Mutating a minibinder against a Mesorhizobium WD40 protein

The surface covered by the binder was made largely of loops, with some strand residues among them, and mixed exposed aromatic rings with many acidic side chains. It belonged to a WD40 repeat domain-containing protein from Mesorhizobium.

Target sequence: MKYQTPGGLYPTCIALHEAGAYIIAHPIGDGPIDADRTLLFAVQNDVATLIRDFGIEITGIAWLDGSLFAVDGYSGLYRLRDGDWRDLPDVGDPVPRINALRVVGGQLHGLTSEGVICLWQDPAWIEITPNDDDTYLFDLALEGTGKMMATGDNGFLAYVVNGGFQQIDVPTNASLTSVFALSRDTILVTGWNATALMGSADQLTQLDVEGRTETLMNTVRWENRILIAANEEILELKGTTLSVFGTTPAIRLTCDGNQLWKQYGRGVDRYENGRWVNVPLVANI

Starting design, a helical minibinder of 94 residues: MSAEELEKKIEKLIDDNAEDVKKKVKEKAKKLDANDKKVKLKFEDIFLKTYLQVIPEVFGADAYVSYHLLKILMKRNRKVLRELYKEVMEELKK

Structure prediction before any mutation:
Amino acid sequence: MKYQTPGGLYPTCIALHEAGAYIIAHPIGDGPIDADRTLLFAVQNDVATLIRDFGIEITGIAWLDGSLFAVDGYSGLYRLRDGDWRDLPDVGDPVPRINALRVVGGQLHGLTSEGVICLWQDPAWIEITPNDDDTYLFDLALEGTGKMMATGDNGFLAYVVNGGFQQIDVPTNASLTSVFALSRDTILVTGWNATALMGSADQLTQLDVEGRTETLMNTVRWENRILIAANEEILELKGTTLSVFGTTPAIRLTCDGNQLWKQYGRGVDRYENGRWVNVPLVANI
Amino acid sequence: MSAEELEKKIEKLIDDNAEDVKKKVKEKAKKLDANDKKVKLKFEDIFLKTYLQVIPEVFGADAYVSYHLLKILMKRNRKVLRELYKEVMEELKK
Repeated sequence: MKYQTPGGLYPTCIALHEAGAYIIAHPIGDGPIDADRTLLFAVQNDVATLIRDFGIEITGIAWLDGSLFAVDGYSGLYRLRDGDWRDLPDVGDPVPRINALRVVGGQLHGLTSEGVICLWQDPAWIEITPNDDDTYLFDLALEGTGKMMATGDNGFLAYVVNGGFQQIDVPTNASLTSVFALSRDTILVTGWNATALMGSADQLTQLDVEGRTETLMNTVRWENRILIAANEEILELKGTTLSVFGTTPAIRLTCDGNQLWKQYGRGVDRYENGRWVNVPLVANI
Repeated sequence: MSAEELEKKIEKLIDDNAEDVKKKVKEKAKKLDANDKKVKLKFEDIFLKTYLQVIPEVFGADAYVSYHLLKILMKRNRKVLRELYKEVMEELKK
């Protein structure tokens, strides 16, 4: 069976390392998405090679200190280092489902659908916030002074402190999908319904989005430019003004300071020399 | 279609199909082992995938945008999920 972008594979996560990228994607047939199967590609020189066919859902990947980490739908963890896999499928008991991985402060974190942040302390997940069944966590990042912040559904924004959250009141109930440090004193929080809150944590105000209603999924800094994934366009923030960087599909941006990638329903592209270069994903299985 | 338009469409489809999904989830969940350490996670997986089965029309060219949004919207309805899980677990112990 041949699976490929566009139309046959759906990319869900990109992890960058100095020499290239790793990408996970799920098969899409003529029917429903095969959520129980994840294909992992290694990309070098814009050539994607299938390196693992997981028989399970992989919900996220991340690169840390020479290793690729992958987490499954039952919070099991898989590590690739120097060509060798170490599979720990049972470390997910009893932690909640991890839907995303984030590297924060040089440490691997898992974000859950139940308000729990998990810290990887090999060989176990350590829950560093209490269980809260009402909060789906979307993002975890450092703000400009080095404090950890989390975002979630229903307008959730909080500092992560010892054993829990110090929640910040925001003027919306929209899901907040990203928190990003613009400067030492200023953050940008984006999310559903064109939410773009800017300012200090105690004085966030909504930017003028010129009538947009699309999800502003996440923010990256690339070549000192602040770029926001906005579904059918990429926006650039200059001061407090949003302008169009490009009219192109972009569900999420991934950046490591050098590489700039976007993912969308039909594939993944890398930005080079003023244009988006498609990286085909192909698997003959 | 914008992500916002798709989100509203998905919410309506969730509401319109809620009773059919509930019936199907209960049937599929009969195979769960109440003593399994991962039983709650397996139940949540059944719940989500049953909606994916019942509402295939949201899977056009942007199928994974729809899938991602459906997962998030299902988590927004966690009260329904928790009540159904409790009901299923009570049935499994009979």

All structures and effects on binding were evaluated by computer rather than measured. Each mutation was made in the binder and compared with the best design so far.

1. P56Q improved the modelled interface greatly and was kept. In helix 2, proline had made no lasting contact, whereas glutamine lay against target P32 and hydrogen-bonded to the backbone of I33. This new attachment apparently outweighed a lost backbone hydrogen bond between binder Y64 and target Y10.

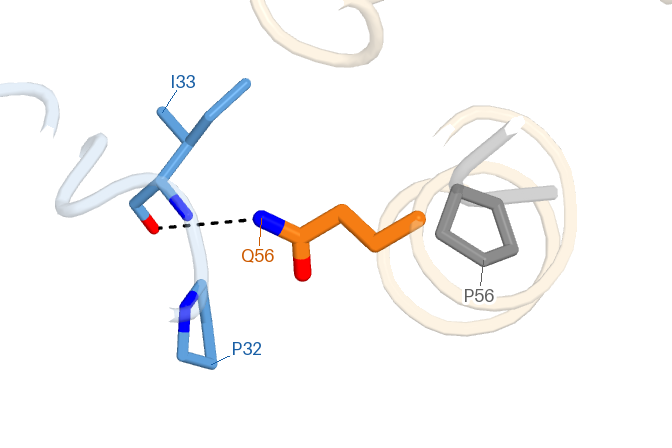
P56Q beside target P32 and I33, with the old side chain gray, the new one orange and target residues blue. Dashes in these pictures mark polar contacts in a single prediction; a bond that most other predictions lack is treated as absent in the text.

2. K37P ranked far lower and was dropped. The loop lysine had rested on target P94, but proline only grazed D93. Binder Q56 also lost its hydrogen bond to target I33, suggesting that stiffening this loop disturbed the fit elsewhere.

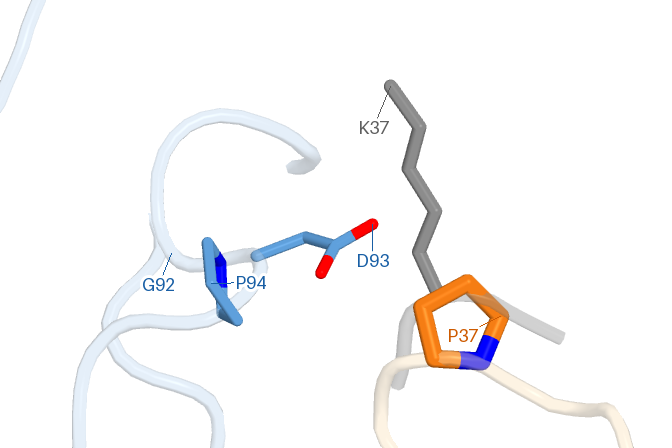
K37P with target G92, D93 and P94.

3. K38E was predicted to diminish binding sharply and was rejected. This loop lysine had touched target Y74, hydrogen-bonded to the P89 backbone and formed a salt bridge with D90. The variant could not be placed reliably, but glutamate would probably repel D90 and could not donate that hydrogen bond.

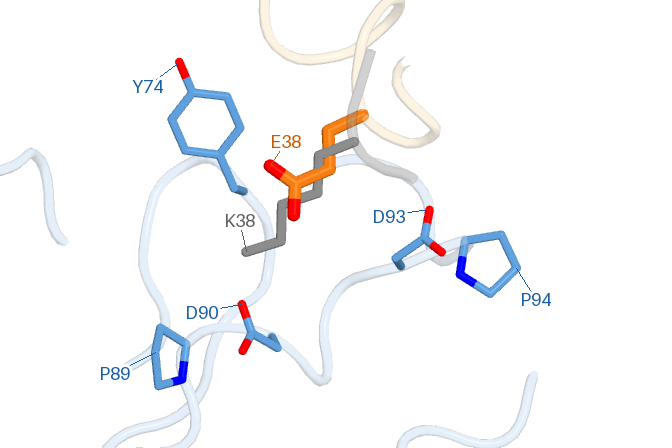
K38E with target Y74, P89, D90, D93 and P94.

4. L41W gave a much poorer predicted binder, so leucine stayed. From helix 2, it had nestled against target Y74, P96 and R97. The placement of tryptophan was uncertain; its large, flat ring may not have suited a site that fitted leucine's shape.

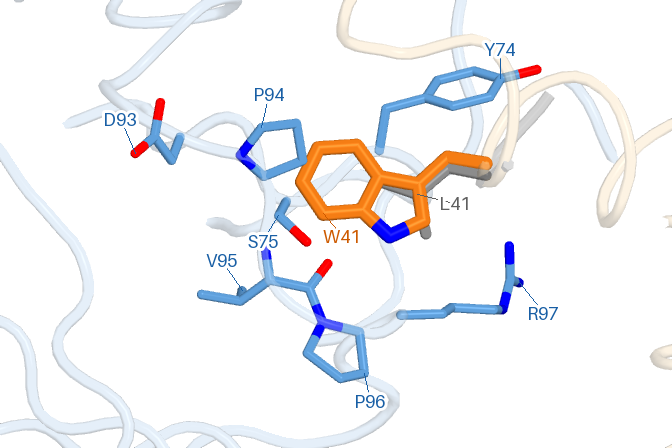
L41W, laid onto the earlier design's pose, with target residues including Y74, P96 and R97.

5. With R78E, the modelled interaction became far weaker, and the mutation was discarded. The helix 3 arginine had formed a salt bridge with target E114, contacted D134 and hydrogen-bonded to the S113 backbone. No dependable arrangement emerged for glutamate, which plausibly brought an unwelcome negative charge to this acidic patch.

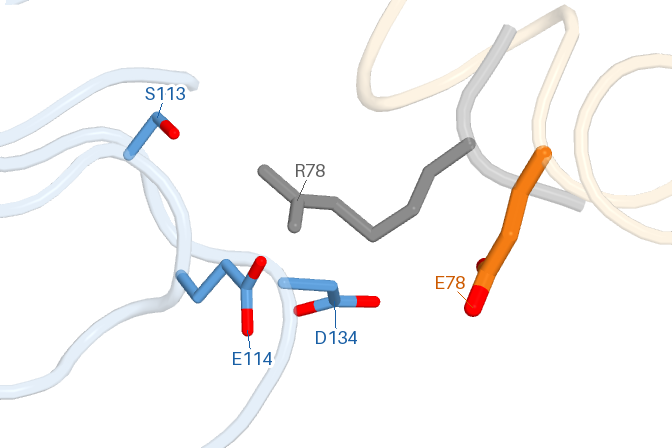
R78E with target S113, E114 and D134.

6. Q56E made the modelled interface deteriorate severely, so glutamine was retained. Glutamate touched target I33 but lost the hydrogen bond to its backbone and the contact with P32. Since the two side chains are nearly the same size, the likely difference was glutamine's neutral amide, a hydrogen-bond donor that both glutamate and proline lack.

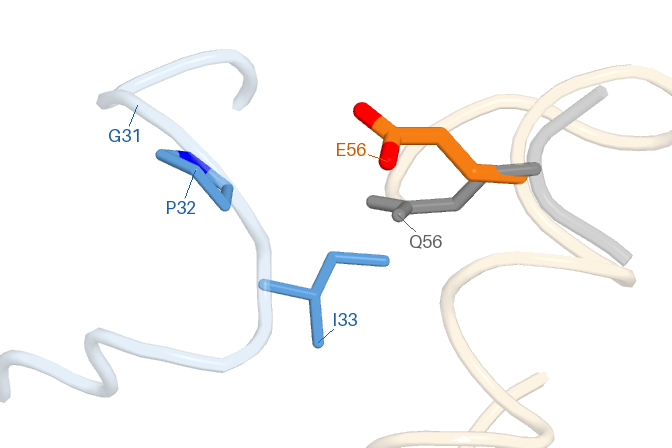
Q56E with target G31, P32 and I33.

7. E7M left the ranking about the same and was not adopted. Both side chains leaned on target W192 from helix 1, and the contacts of binder Q56 and K75 shifted a little. A more hydrophobic partner for the ring seemed to offer no advantage here.

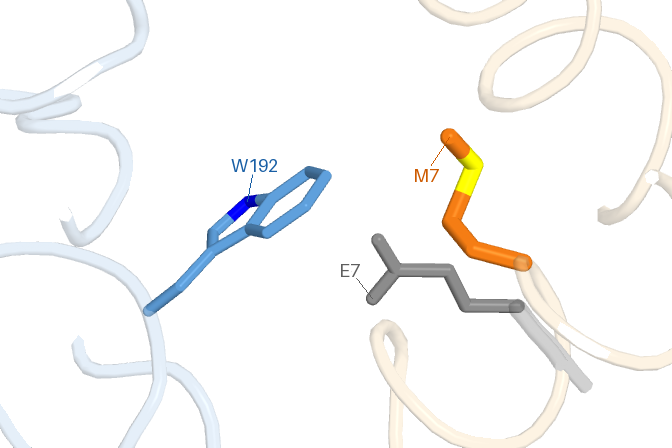
E7M beside target W192.

8. L41M ranked much lower and was set aside. Leucine's contacts with target Y74, P96 and R97 gave way to an uncertain placement. Methionine, like tryptophan, is hydrophobic, so the two designs together suggested that leucine's compact, branched shape mattered.

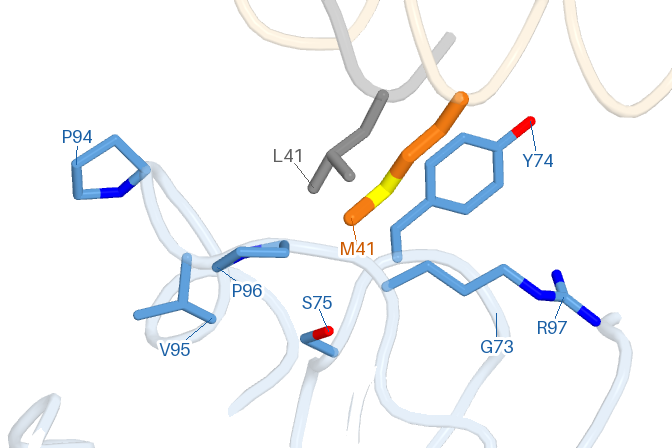
L41M with target residues including Y74, P96 and R97.

9. K42Y weakened the modelled interaction greatly and was not kept. The helix 2 lysine had lain against target Y74, while tyrosine could not be positioned with confidence. A bulky ring may have crowded the site, though the contacts did not establish a cause.

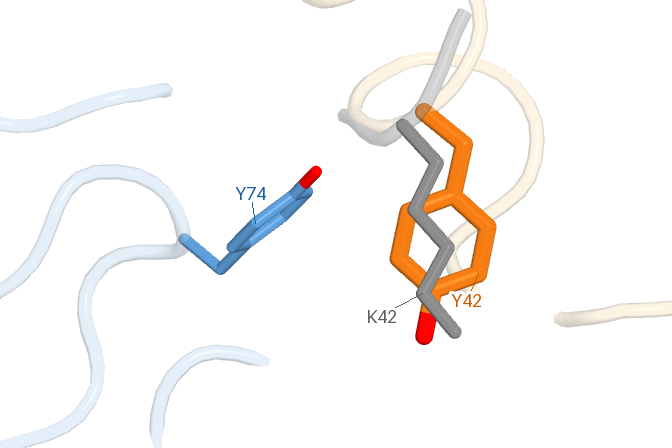
K42Y beside target Y74.

10. Y64E had little effect on predicted binding, and tyrosine stayed. In helix 3, it had contacted target Y10, T12, H26, I28 and I33, with a hydrogen bond to H26. Glutamate bonded to target T215 instead. New hydrogen bonds from binder K49 to target A35 and from binder A63 to target Y10 may have offset the lost packing.

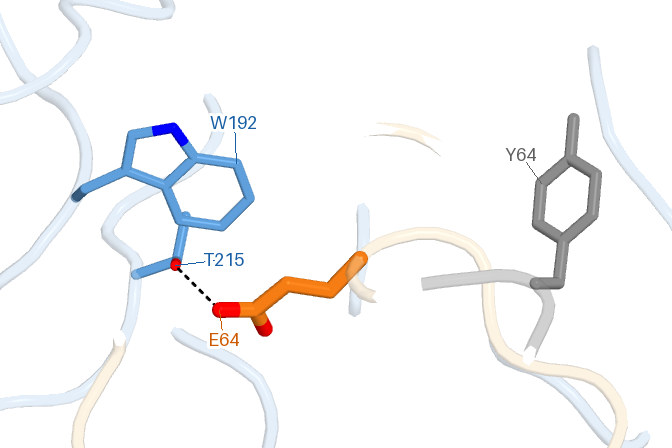
Y64E with target W192 and T215, the old binder laid onto the new pose.

11. A3D was predicted to boost binding and was carried forward. Alanine, in helix 1, had only brushed target T215. Aspartate contacted target W192, N193 and E214 and hydrogen-bonded to the backbones of N193 and T215 and to the T215 side chain, while its own backbone paired with that of T213. A short carboxylate readily accepts hydrogen bonds from loops, which probably repaid the lost salt bridge between binder K75 and target D153.

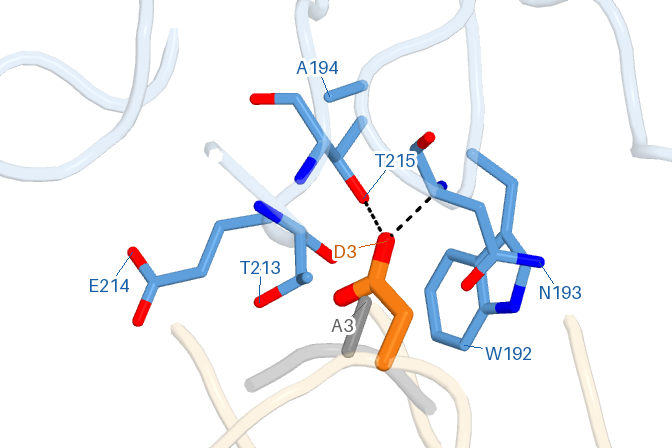
A3D with target residues including W192, N193, T213, E214 and T215, the old binder laid onto the new pose.

12. D62P produced a far poorer predicted binder and was dropped. This loop aspartate had no persistent target contact, and the variant had no reliable placement, so contacts did not explain the result. Proline may have distorted the turn into helix 3.

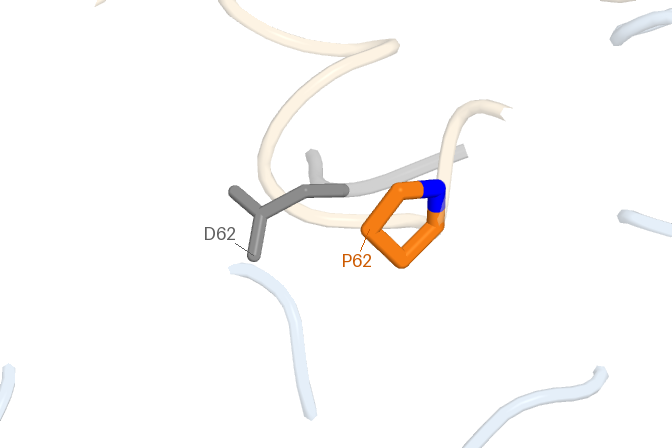
D62P, with no target residue close enough to be drawn.

13. M74S ranked lower, so methionine remained. It had reached from helix 3 to target Y136, a contact that the small, polar serine did not maintain. Binder K75 gained a contact with target D134, but binder S2 and D3 lost some of their hold on target T213 and N193. Either loss could have contributed.

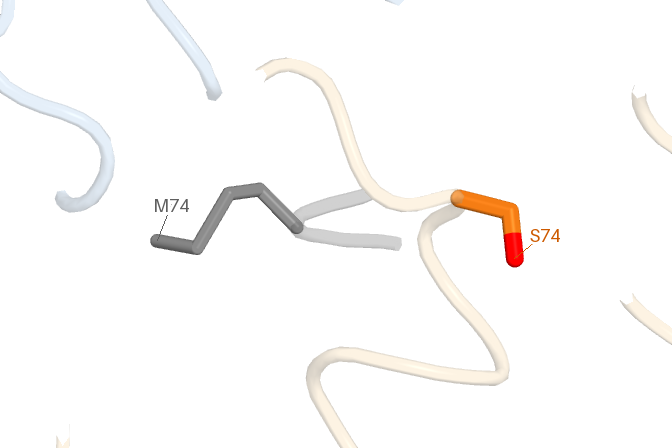
M74S, the old binder laid onto the new pose, with no target residue near enough to be drawn.

14. K71P made the modelled interaction much stronger and was kept. Lysine had touched target F138, whereas proline sat against Y136, F138 and W192. Binder S66 and L70 also gained contacts with target Y10 and Y136, respectively, and binder Y67 hydrogen-bonded to target Q263, although binder D45 and R82 lost salt bridges. Proline usually strains a helix, but here its nonpolar ring may have suited the aromatic patch while reshaping helix 3 to fit.

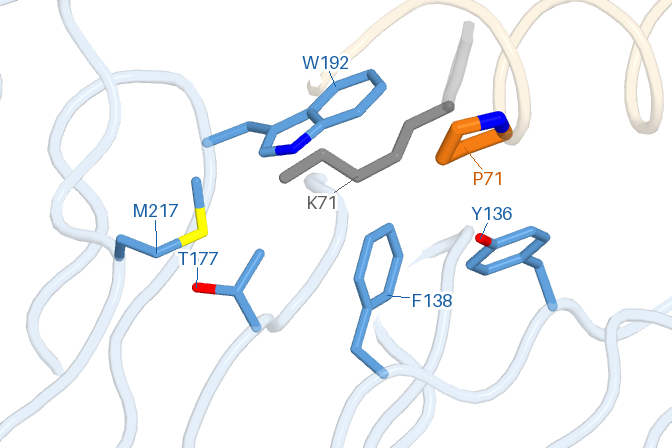
K71P with target Y136, F138, T177, W192 and M217.

15. A61Q ranked about level with the best design so far and was not taken forward. The loop alanine had touched target I33. Glutamine added contacts with target I28 and P32 and hydrogen bonds with G31 and R266, so extra contacts alone did not guarantee a better prediction.

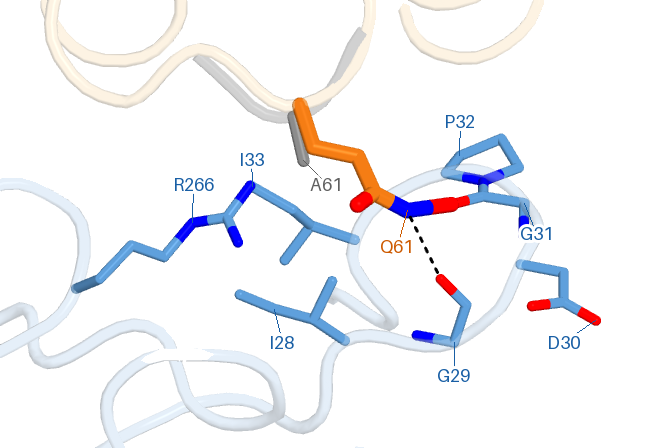
A61Q with target residues including I28, G31, P32, I33 and R266.

16. After P71L, the modelled interface deteriorated sharply, and proline was retained. Leucine still met target Y136, F138 and W192, but binder A63, S66 and Y67 lost their respective links to target G265, Y10 and Q263. With both lysine and leucine ranking far below it, proline's benefit seemed to lie more in helix geometry than in hydrophobicity.

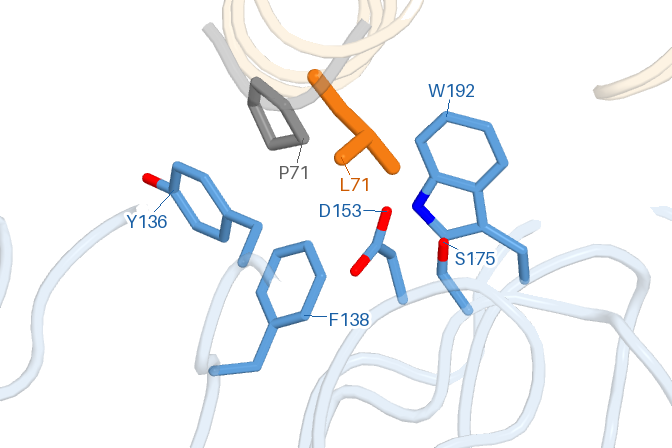
P71L with target Y136, F138, D153, S175 and W192.

17. K42N left predicted binding essentially unchanged and was not adopted. Asparagine scarcely reached target Y74, on which lysine had rested. Lysine's charge and packing thus appeared dispensable, pointing to bulk or shape as the earlier problem with tyrosine.

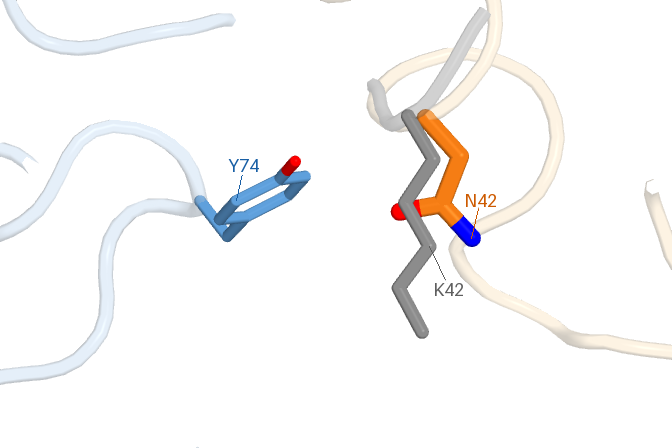
K42N beside target Y74.

The best design overall combined A3D, P56Q and K71P and ranked far higher than the start, with a confidently predicted interface.

Final sequence: MSDEELEKKIEKLIDDNAEDVKKKVKEKAKKLDANDKKVKLKFEDIFLKTYLQVIQEVFGADAYVSYHLLPILMKRNRKVLRELYKEVMEELKK

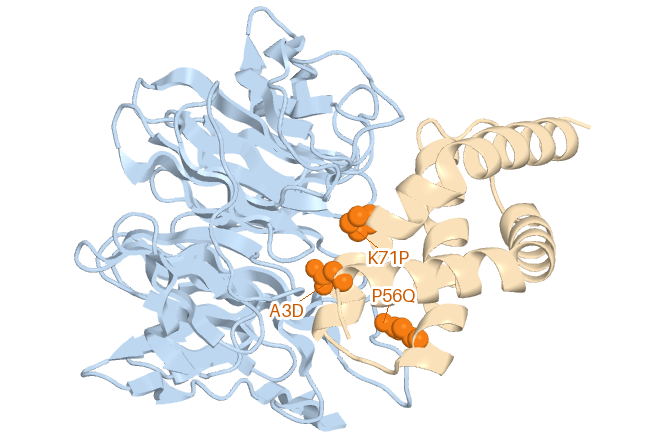
The final complex, with the target pale blue, the binder pale orange and side chains that differ from the start as orange spheres.

Against this target, the predictions favored a binder that gripped loop backbones through a short acceptor, aspartate, at position 3 and a neutral amide, glutamine, at 56. They favored proline at 71 against target Y136, F138 and W192, a long nonpolar methionine at 74 beside target Y136, and branched leucine at 41 against target Y74, P96 and R97. Positive charges at binder K38 and R78 suited the acidic loops opposite them.

The changes to avoid, by these predictions, were glutamate at binder positions 38, 56 or 78, proline in the loops at 37 or 62, tryptophan or methionine at 41, tyrosine at 42, leucine or lysine at 71, and serine at 74. Binder positions 7, 61 and 64 tolerated the alternatives tried, as 42 did asparagine, without a predicted gain.